The binder covers a largely helical patch of a putative quinol monooxygenase from Robiginitalea. Hydrophobic side chains and glycines line one helical stretch, and beside it another helix runs into a loop with exposed backbone. The binder is a nanobody, numbered sequentially along its chain.

Target sequence: MKQLDATARFRIKPGQMEPFKKIAAQMIAAVQEKELGAGCLRYDWFYNEELSECLVREIYRDSAAVLQHMENVGPMLGQLLTISELSLQACGTPSEELKKASEGMAITYYHFEAGA

Starting binder: EVQLVESGGGLVQPGGSLRLSCAASGGQSGVYFQGWFRQAPGKEREFVAAILLGGRYKAYADSVKGRFTISADNSKNTAYLQMNSLKPEDTAVYYCAKYSSDSKMDWGQGTLVTVSS

Co-folded model of the target and the binder:
């Protein structure tokens, strides 16, 4: 399956919710400008303030689209990583280029088996 | 365990240059992010420059593009920030940072850069 469907989970450090949301808004704007409707099919941000967590629901047409996304938002993601911890679950088959470019990130990949 | 040691900070006149170094020990495979942040007095810490995507991409804050250059020497496990055409606005404590397979951001202690007449 070329399409990649990912959920990013951020655990936000104490007192950092407002700075986190500020950076998140910049990332959303960058995706809206360059990716949405092209390589990016979904980019939605969900918060649980009681748990200080954020989930990002993301869908990309293929691995090349994910690589373009990582370049587009890379510095802003770096900033989020200074104030939060990130883990990702991704459904689909990443290219070798994507696997190499994402080394050092906490990503779990799940391959497609069946669906309805 | 990863330890980062910055060096190269100091006092320099406007228009001058400095080269910051960030030596890492306890090396990690799979480095996702390696770069610098800075914090001026009374300001929030801000992104300066980084090597991303396993070395495939270099990124710079708009305020330093064309003046700062990030590089790495993998044989020395060291990253560098060449800072040219320095301005008083560049005065800050510069922190190197590294994000790798331990899934957390590791930080150096910071090196002060002062740009002043």
């Amino acid at each position: 399956m070329k399409q990649l469907d990912a959920t990013a989970r951020f655990r936000i450090k104490p007192g950092q919710m407002e700075p986190f949301k500020k950076i998140a808004a910049q990332m959303i704007a960058a995706v809206q400008e360059k990716e949405l409707g092209a390589g990016c099919l979904r980019y939605d941000w969900f918060y649980n303030e009681e748990l200080s967590e954020c989930l990002v629901r993301e869908i990309y047409r293929d691995s090349a689209a994910v690589l373009q996304h990582m370049e587009n938002v890379g510095p802003m993601l770096g900033q989020l990583l200074t104030i939060s911890e990130l883990s990702l679950q991704a459904c689909g088959t990443p290219s070798e280029e994507l696997k190499k470019a994402s080394e050092g990130m906490a990503i779990t990949y799940y391959h497609f088996e069946a669906g309805a | 365990e990863v330890q980062l040691v910055e060096s190269g900070g100091g006092l320099v006149q406007p228009g001058g240059s400095l080269r910051l170094s960030c030596a890492a020990s306890g090396g990690q495979s799979g480095v996702y992010f390696q770069g610098w942040f800075r914090q001026a007095p009374g300001k929030e810490r801000e992104f300066v420059a980084a090597i991303l995507l396993g070395g495939r991409y270099k990124a710079y804050a708009d305020s330093v593009k064309g003046r700062f250059t990030i590089s790495a020497d993998n044989s020395k496990n060291t990253a560098y920030l060449q800072m040219n055409s320095l301005k008083p606005e560049d005065t800050a404590v510069y922190y190197c940072a590294k994000y790798s397979s331990d899934s957390k951001m590791d930080w150096g202690q910071g090196t002060l850069v002062t740009v002043s007449s």

Every structure and outcome here is computed, and no binding has been measured.

At the outset, the binder's CDR1 lies against target M70, L77, G78 and the loop around G104. CDR2 covers target M70 through P75 and reaches A101, while CDR3 and framework residues gather around target P75 through T82. Each round mutates the baseline, meaning the best design so far.

We begin with G to N at position 54, in CDR2, where the glycine only grazes target A101. The variant is predicted to outperform the baseline, and the mutation is kept. The asparagine rests on target A101 and hydrogen bonds to E103 and the backbone of K100. Its amide probably supplies polar partners that glycine cannot, outweighing the lost contact between binder Y32 and target G104.

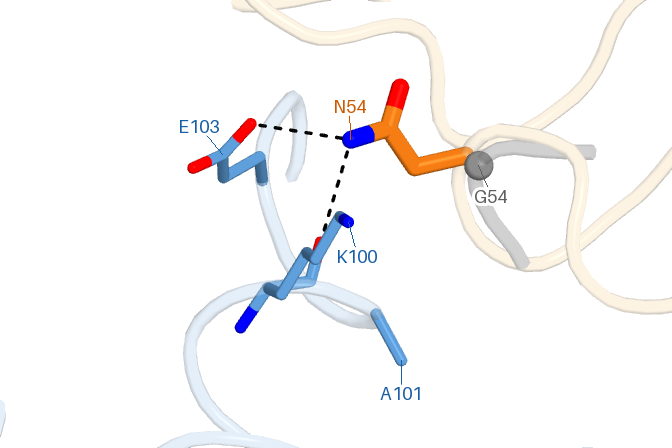
G to N at position 54 near target K100, A101 and E103, with the old residue gray, the new one orange and the target's residues blue. Dashes in these pictures mark polar contacts in a single prediction; the discussion ignores those that don't recur across predictions.

Next comes L to G at position 53, whose leucine lies against target M70 and E71. The prediction is a gain for binding, so this mutation also joins the baseline. Glycine merely brushes target M70 and A101, but binder Y57 now reaches target M70 and hydrogen bonds to the L67 backbone. Binder N54 trades its A101 and E103 contacts for a bond to the E103 backbone. Removing bulk may let the loop settle better.

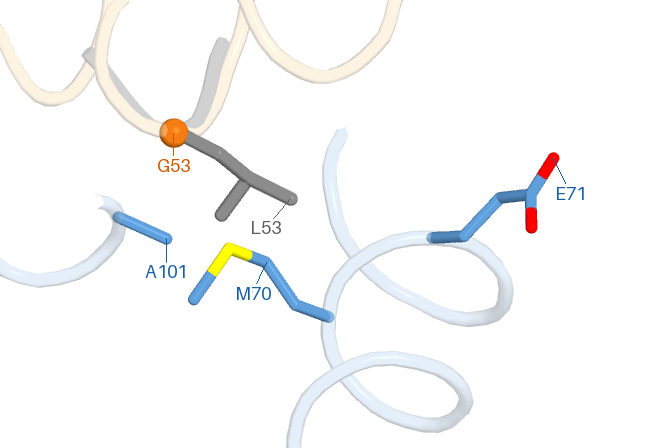
L to G at position 53, with target M70, E71 and A101.

Round three tries F to N at position 33, in CDR1, where the ring sits on target G78. This variant is predicted to be a much weaker binder, and the baseline stands. No reliable bound arrangement emerges. A helical glycine leaves a flat spot that suits a ring, and a small polar amide is probably a poor cover for it.

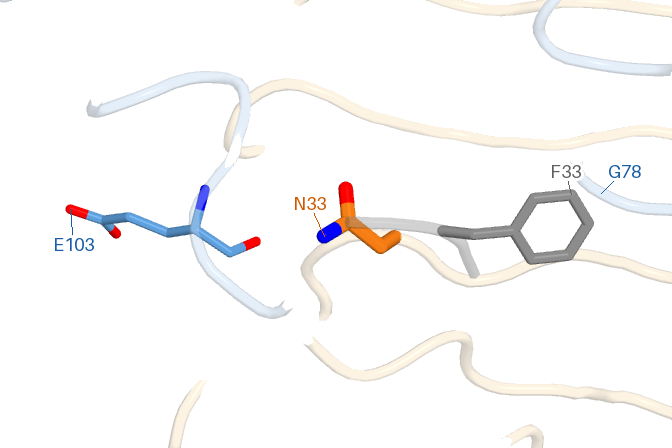
F to N at position 33, laid onto the earlier design's pose, with target G78 and E103.

Round four makes K to T at position 58, a CDR2 residue with no lasting target contact. Bearing it, the binder is expected to bind with about the same strength, so lysine stays. Threonine also stays clear of the target, which likely explains the indifference, although binder N54 adds a bond to the target A101 backbone.

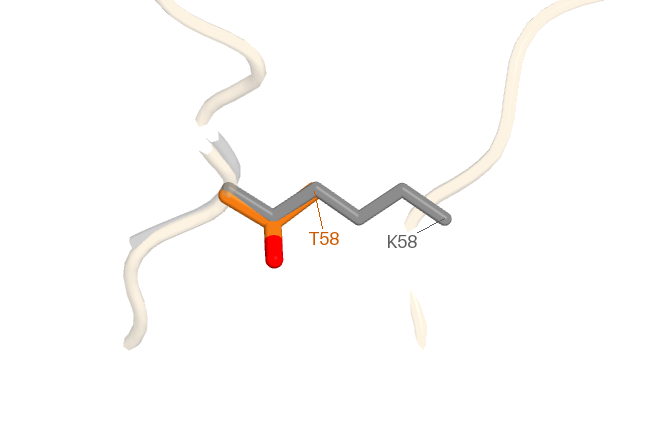
K to T at position 58, with no target residue close enough to draw.

Now comes G to T at position 55, another CDR2 residue without a steady contact. Predicted recognition of the target is far poorer, and the mutation is dropped. Threonine makes no steady contact either, but binder N54 loses its bonds to the target backbone and binder R56 leaves target L67. New contacts around target S102 and G104 do not compensate. The turn may need a backbone shape that glycine adopts easily and branched threonine resists.

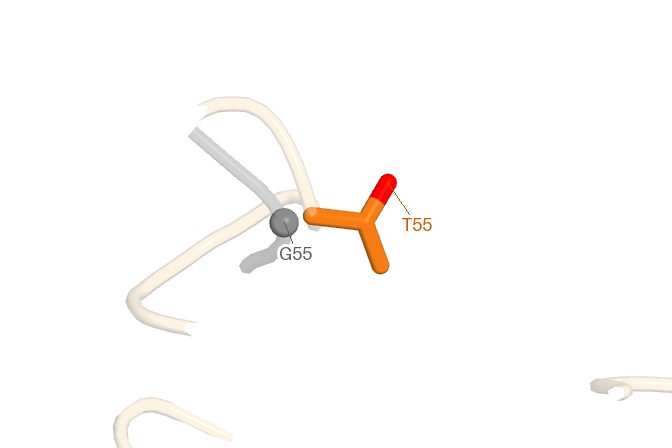
G to T at position 55, with no target residue near enough to show.

Round six tests S to T at position 29, in CDR1, where serine skims target G104. The variant's modelled binding parallels the baseline's, and it is not adopted. Threonine holds no steady contact, while binder L52 picks up target P75. This position seems too peripheral for an extra methyl group to matter.

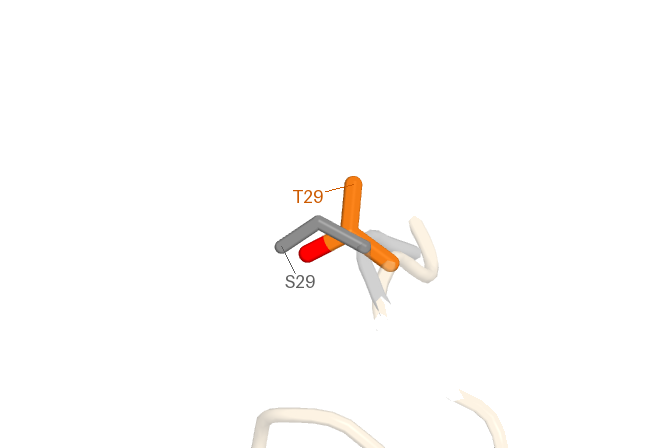
S to T at position 29, with no target residue within drawing range.

Round seven makes N to L at position 54, replacing the amide that bonds to the backbone of target K100 and E103. This is a large predicted loss, so asparagine remains. Leucine leans on target E103, and although CDR1 gains contacts with target G104, binder Y57 loses target M70. Leucine is similar in size but has no hydrogen-bonding side chain, which suggests that polarity is what makes asparagine useful here.

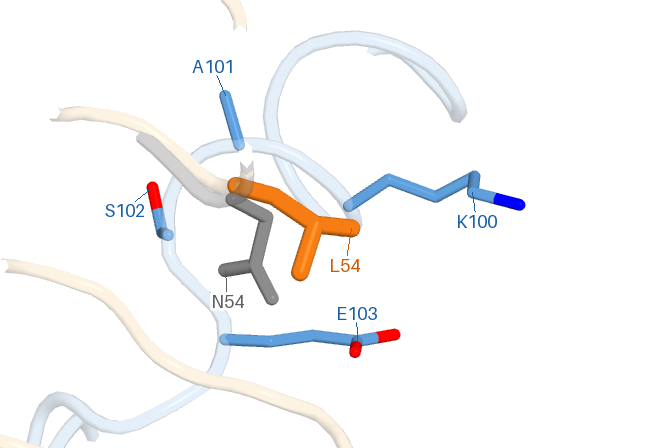
N to L at position 54, with target K100, A101, S102 and E103.

Next is R to V at position 56, in CDR2. The arginine lies along target L67 and E97 and forms a salt bridge with the latter. The variant is computed to be a weaker binder and is set aside. Valine only just reaches target A101, and binder Y57 loses target M70. The likely cost is the loss of both reach and positive charge.

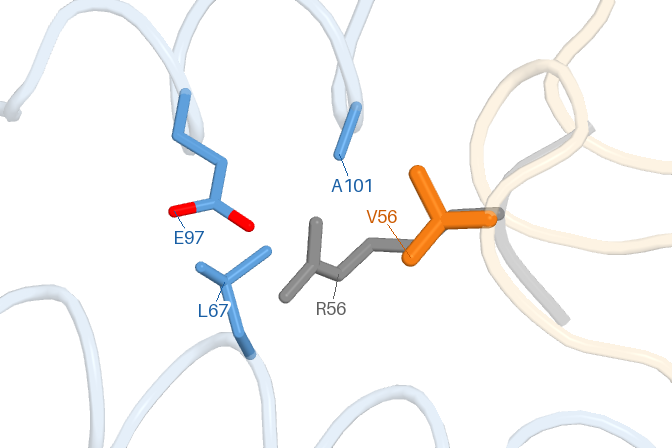
R to V at position 56, with target L67, E97 and A101.

Round nine tries Y to S at position 32, in CDR1. The tyrosine nestles against target M70, L77 and M105, and its backbone bonds to that of E103. With serine, the binder is predicted to bind much less strongly, so tyrosine stays. Of those partners only target M105 remains, and the bonds to the target loop rearrange. Serine is probably too small to span this hydrophobic cluster.

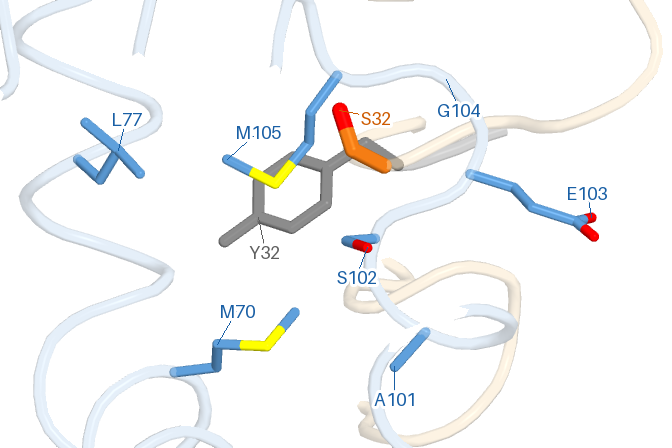
Y to S at position 32, with target M70, L77 and A101 through M105.

Then comes Y to L at position 57, in CDR2, where tyrosine covers target M70 and E71 and bonds to the L67 backbone. Modelled recognition is far poorer, and the baseline holds. Leucine touches target L67, M70 and A101, but the hydrogen bond is gone and the binder shifts, taking its Y32 off target M70 and L77. The ring and hydroxyl together may fix how the binder sits.

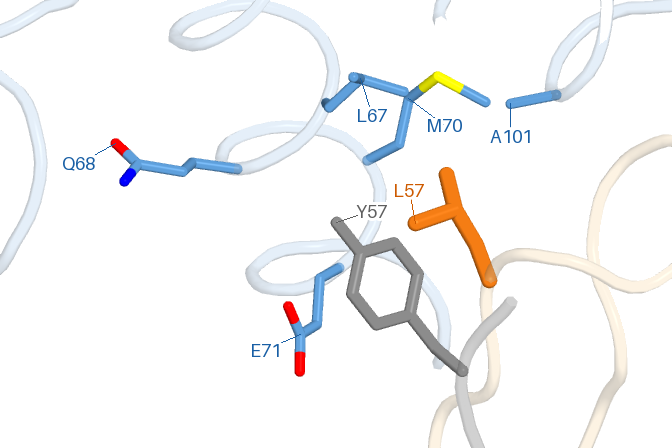
Y to L at position 57, with target L67, Q68, M70, E71 and A101.

Round eleven makes G to N at position 30, in CDR1, where glycine lightly touches target E103 and G104. Predicted binding roughly matches the baseline's, and glycine is retained. Asparagine settles against target E103, binder Y32 gains target G104, and binder N54 bonds to the target A101 backbone. These extra contacts bring no evident benefit.

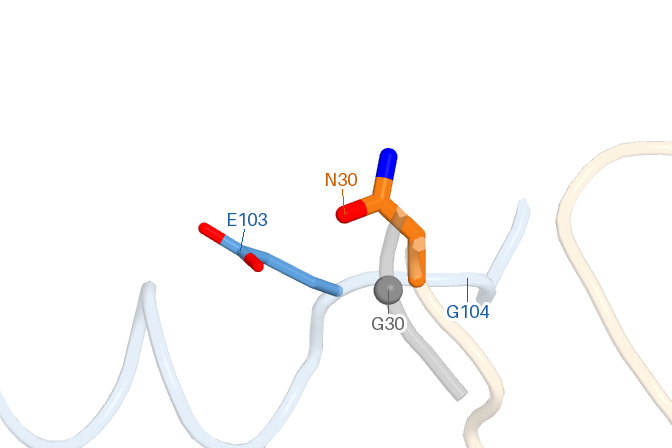
G to N at position 30, with target E103 and G104.

Round twelve tries R to G at position 56, removing the side chain that meets target L67 and pairs with E97. The computed result is a large loss, and arginine stays. Glycine makes no lasting contact and the binder shifts, with its Y32 losing target M70 and its N54 losing target K100. Valine and glycine both forfeit the salt bridge, but glycine may also loosen the loop, which would explain its greater cost.

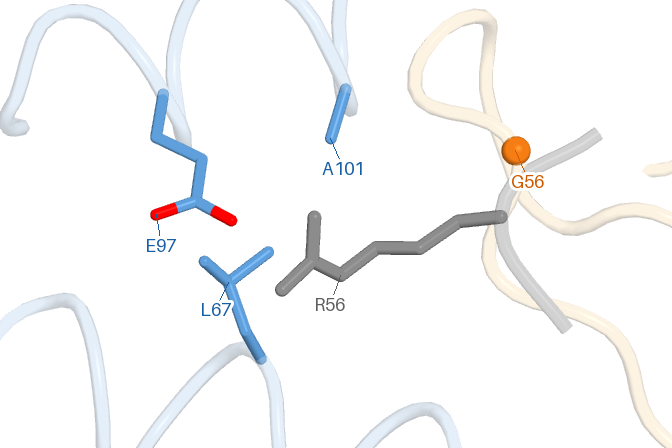
R to G at position 56, with target L67, E97 and A101.

Next is G to F at position 30, again at the glycine that skims target E103 and G104. This variant is expected to be a weaker binder and is not kept. The ring lies against both residues, while binder N54 exchanges its bond to the target E103 backbone for another with that residue. Since asparagine is tolerated, a bulky hydrophobe may simply suit this polar edge poorly.

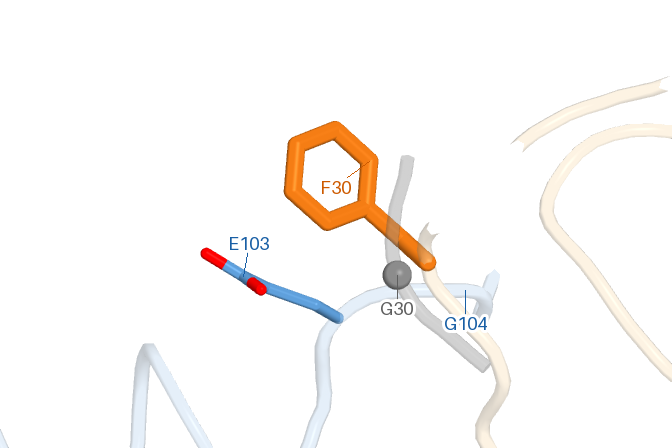
G to F at position 30, with target E103 and G104.

Round fourteen makes L to N at position 52, in CDR2, where leucine rests on target G74. Bearing it, the binder is predicted to bind far less strongly, so the baseline is unchanged. The variant has no dependable pose from which to read contacts. Plausibly, a polar amide is costly to bury against this flat part of the helix.

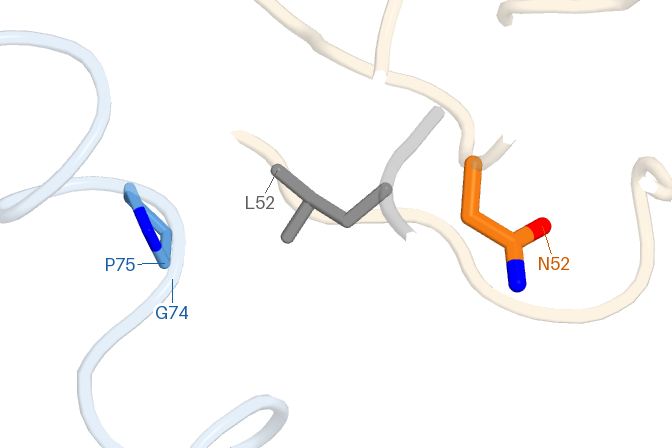
L to N at position 52, laid onto the earlier design's pose, with target G74 and P75.

Round fifteen tests F to Y at position 33, adding a hydroxyl to the ring over target G78. Predicted recognition is poorer, and phenylalanine stays. Tyrosine still covers target G78, but binder F47 loses target P75, and binder N54 rearranges its contacts around target E103. The hydroxyl may be awkward to accommodate, though the contacts give no clear cause.

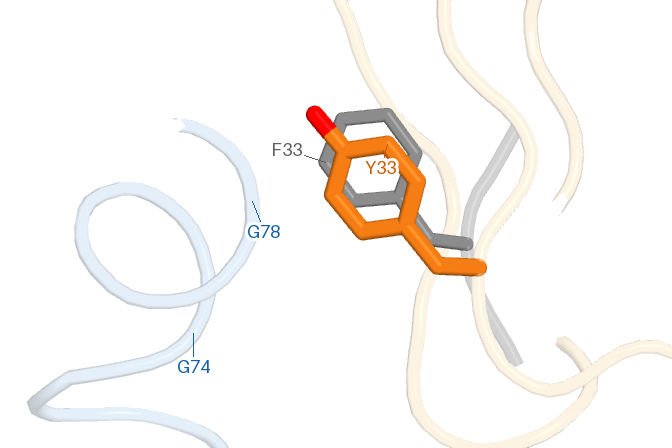
F to Y at position 33, with target G74 and G78.

Now comes Y to Q at position 32, replacing the ring that spans target M70, L77 and M105. The variant is predicted to fall far below the baseline and is discarded. No trustworthy pose is found. Glutamine is longer than serine, yet both fare badly, suggesting that this site needs a broad, largely nonpolar surface.

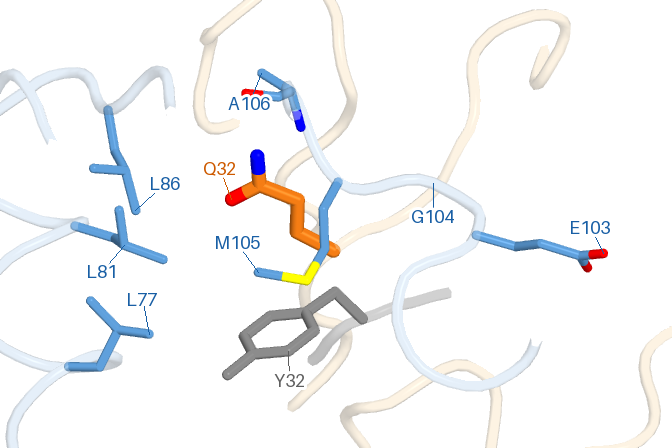
Y to Q at position 32, with target L77, L81, L86 and E103 through A106.

Round seventeen makes L to F at position 52, whose leucine contacts target G74. The prediction is a gain for binding, and this variant becomes the baseline. Phenylalanine keeps target G74 and extends over M70, E71 and P75. Given the result with asparagine, this site appears to reward hydrophobic area, with a flat ring fitting the space that the target's glycine leaves open.

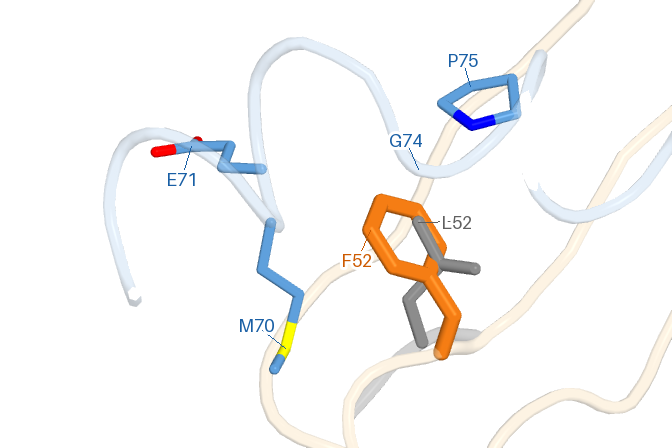
L to F at position 52, with target M70, E71, G74 and P75.

Round eighteen tries F to L at position 33, at the ring resting on target G78. The variant is modelled as a weaker binder, so phenylalanine remains. Leucine scarcely reaches target G78, binder Y32 loses target L77, and binder S103 loses its bonds to the backbone of target G104 and A106. Hydrophobicity alone seems insufficient, since leucine, tyrosine and asparagine all fall short of the plain ring.

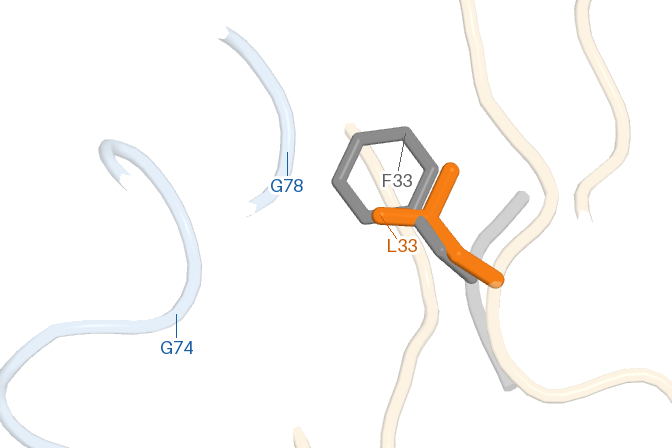
F to L at position 33, with target G74 and G78.

The best design overall comes from round seventeen and carries L to F at position 52, L to G at position 53 and G to N at position 54. Its predicted binding is far better than the starting binder's, and its interface is modelled with confidence.

Final binder: EVQLVESGGGLVQPGGSLRLSCAASGGQSGVYFQGWFRQAPGKEREFVAAIFGNGRYKAYADSVKGRFTISADNSKNTAYLQMNSLKPEDTAVYYCAKYSSDSKMDWGQGTLVTVSS

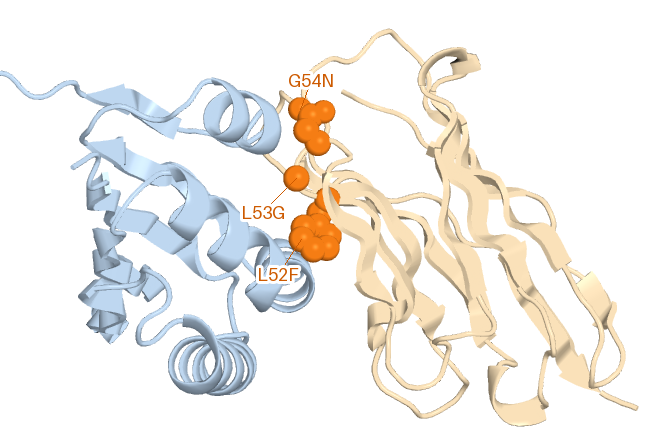
The whole final complex, with the target pale blue, the binder pale orange and side chains that differ from the start as orange spheres.

For this target, the predictions favor aromatic rings over the helical face. Binder F52 and F33 cover target G74 and G78, binder Y32 spans target M70, L77 and M105, and binder Y57 covers target M70 and E71 while bonding to the L67 backbone. At the edge they favor polar partners: binder N54 for target K100 and E103, and the long, positive binder R56 for target E97. Glycine is preferred at binder positions 53 and 55, probably for room and loop shape. Binder F37, F47, Y99, M105 and W107 extend the interface across target P75 to T82, but their importance is untested.

The modest changes tried at binder positions 29, 30 and 58 make little predicted difference. The predictions argue against replacing the tested rings with smaller or more polar side chains, putting leucine at 54, shortening 56, placing a branched residue at 55 or adding a bulky ring at 30.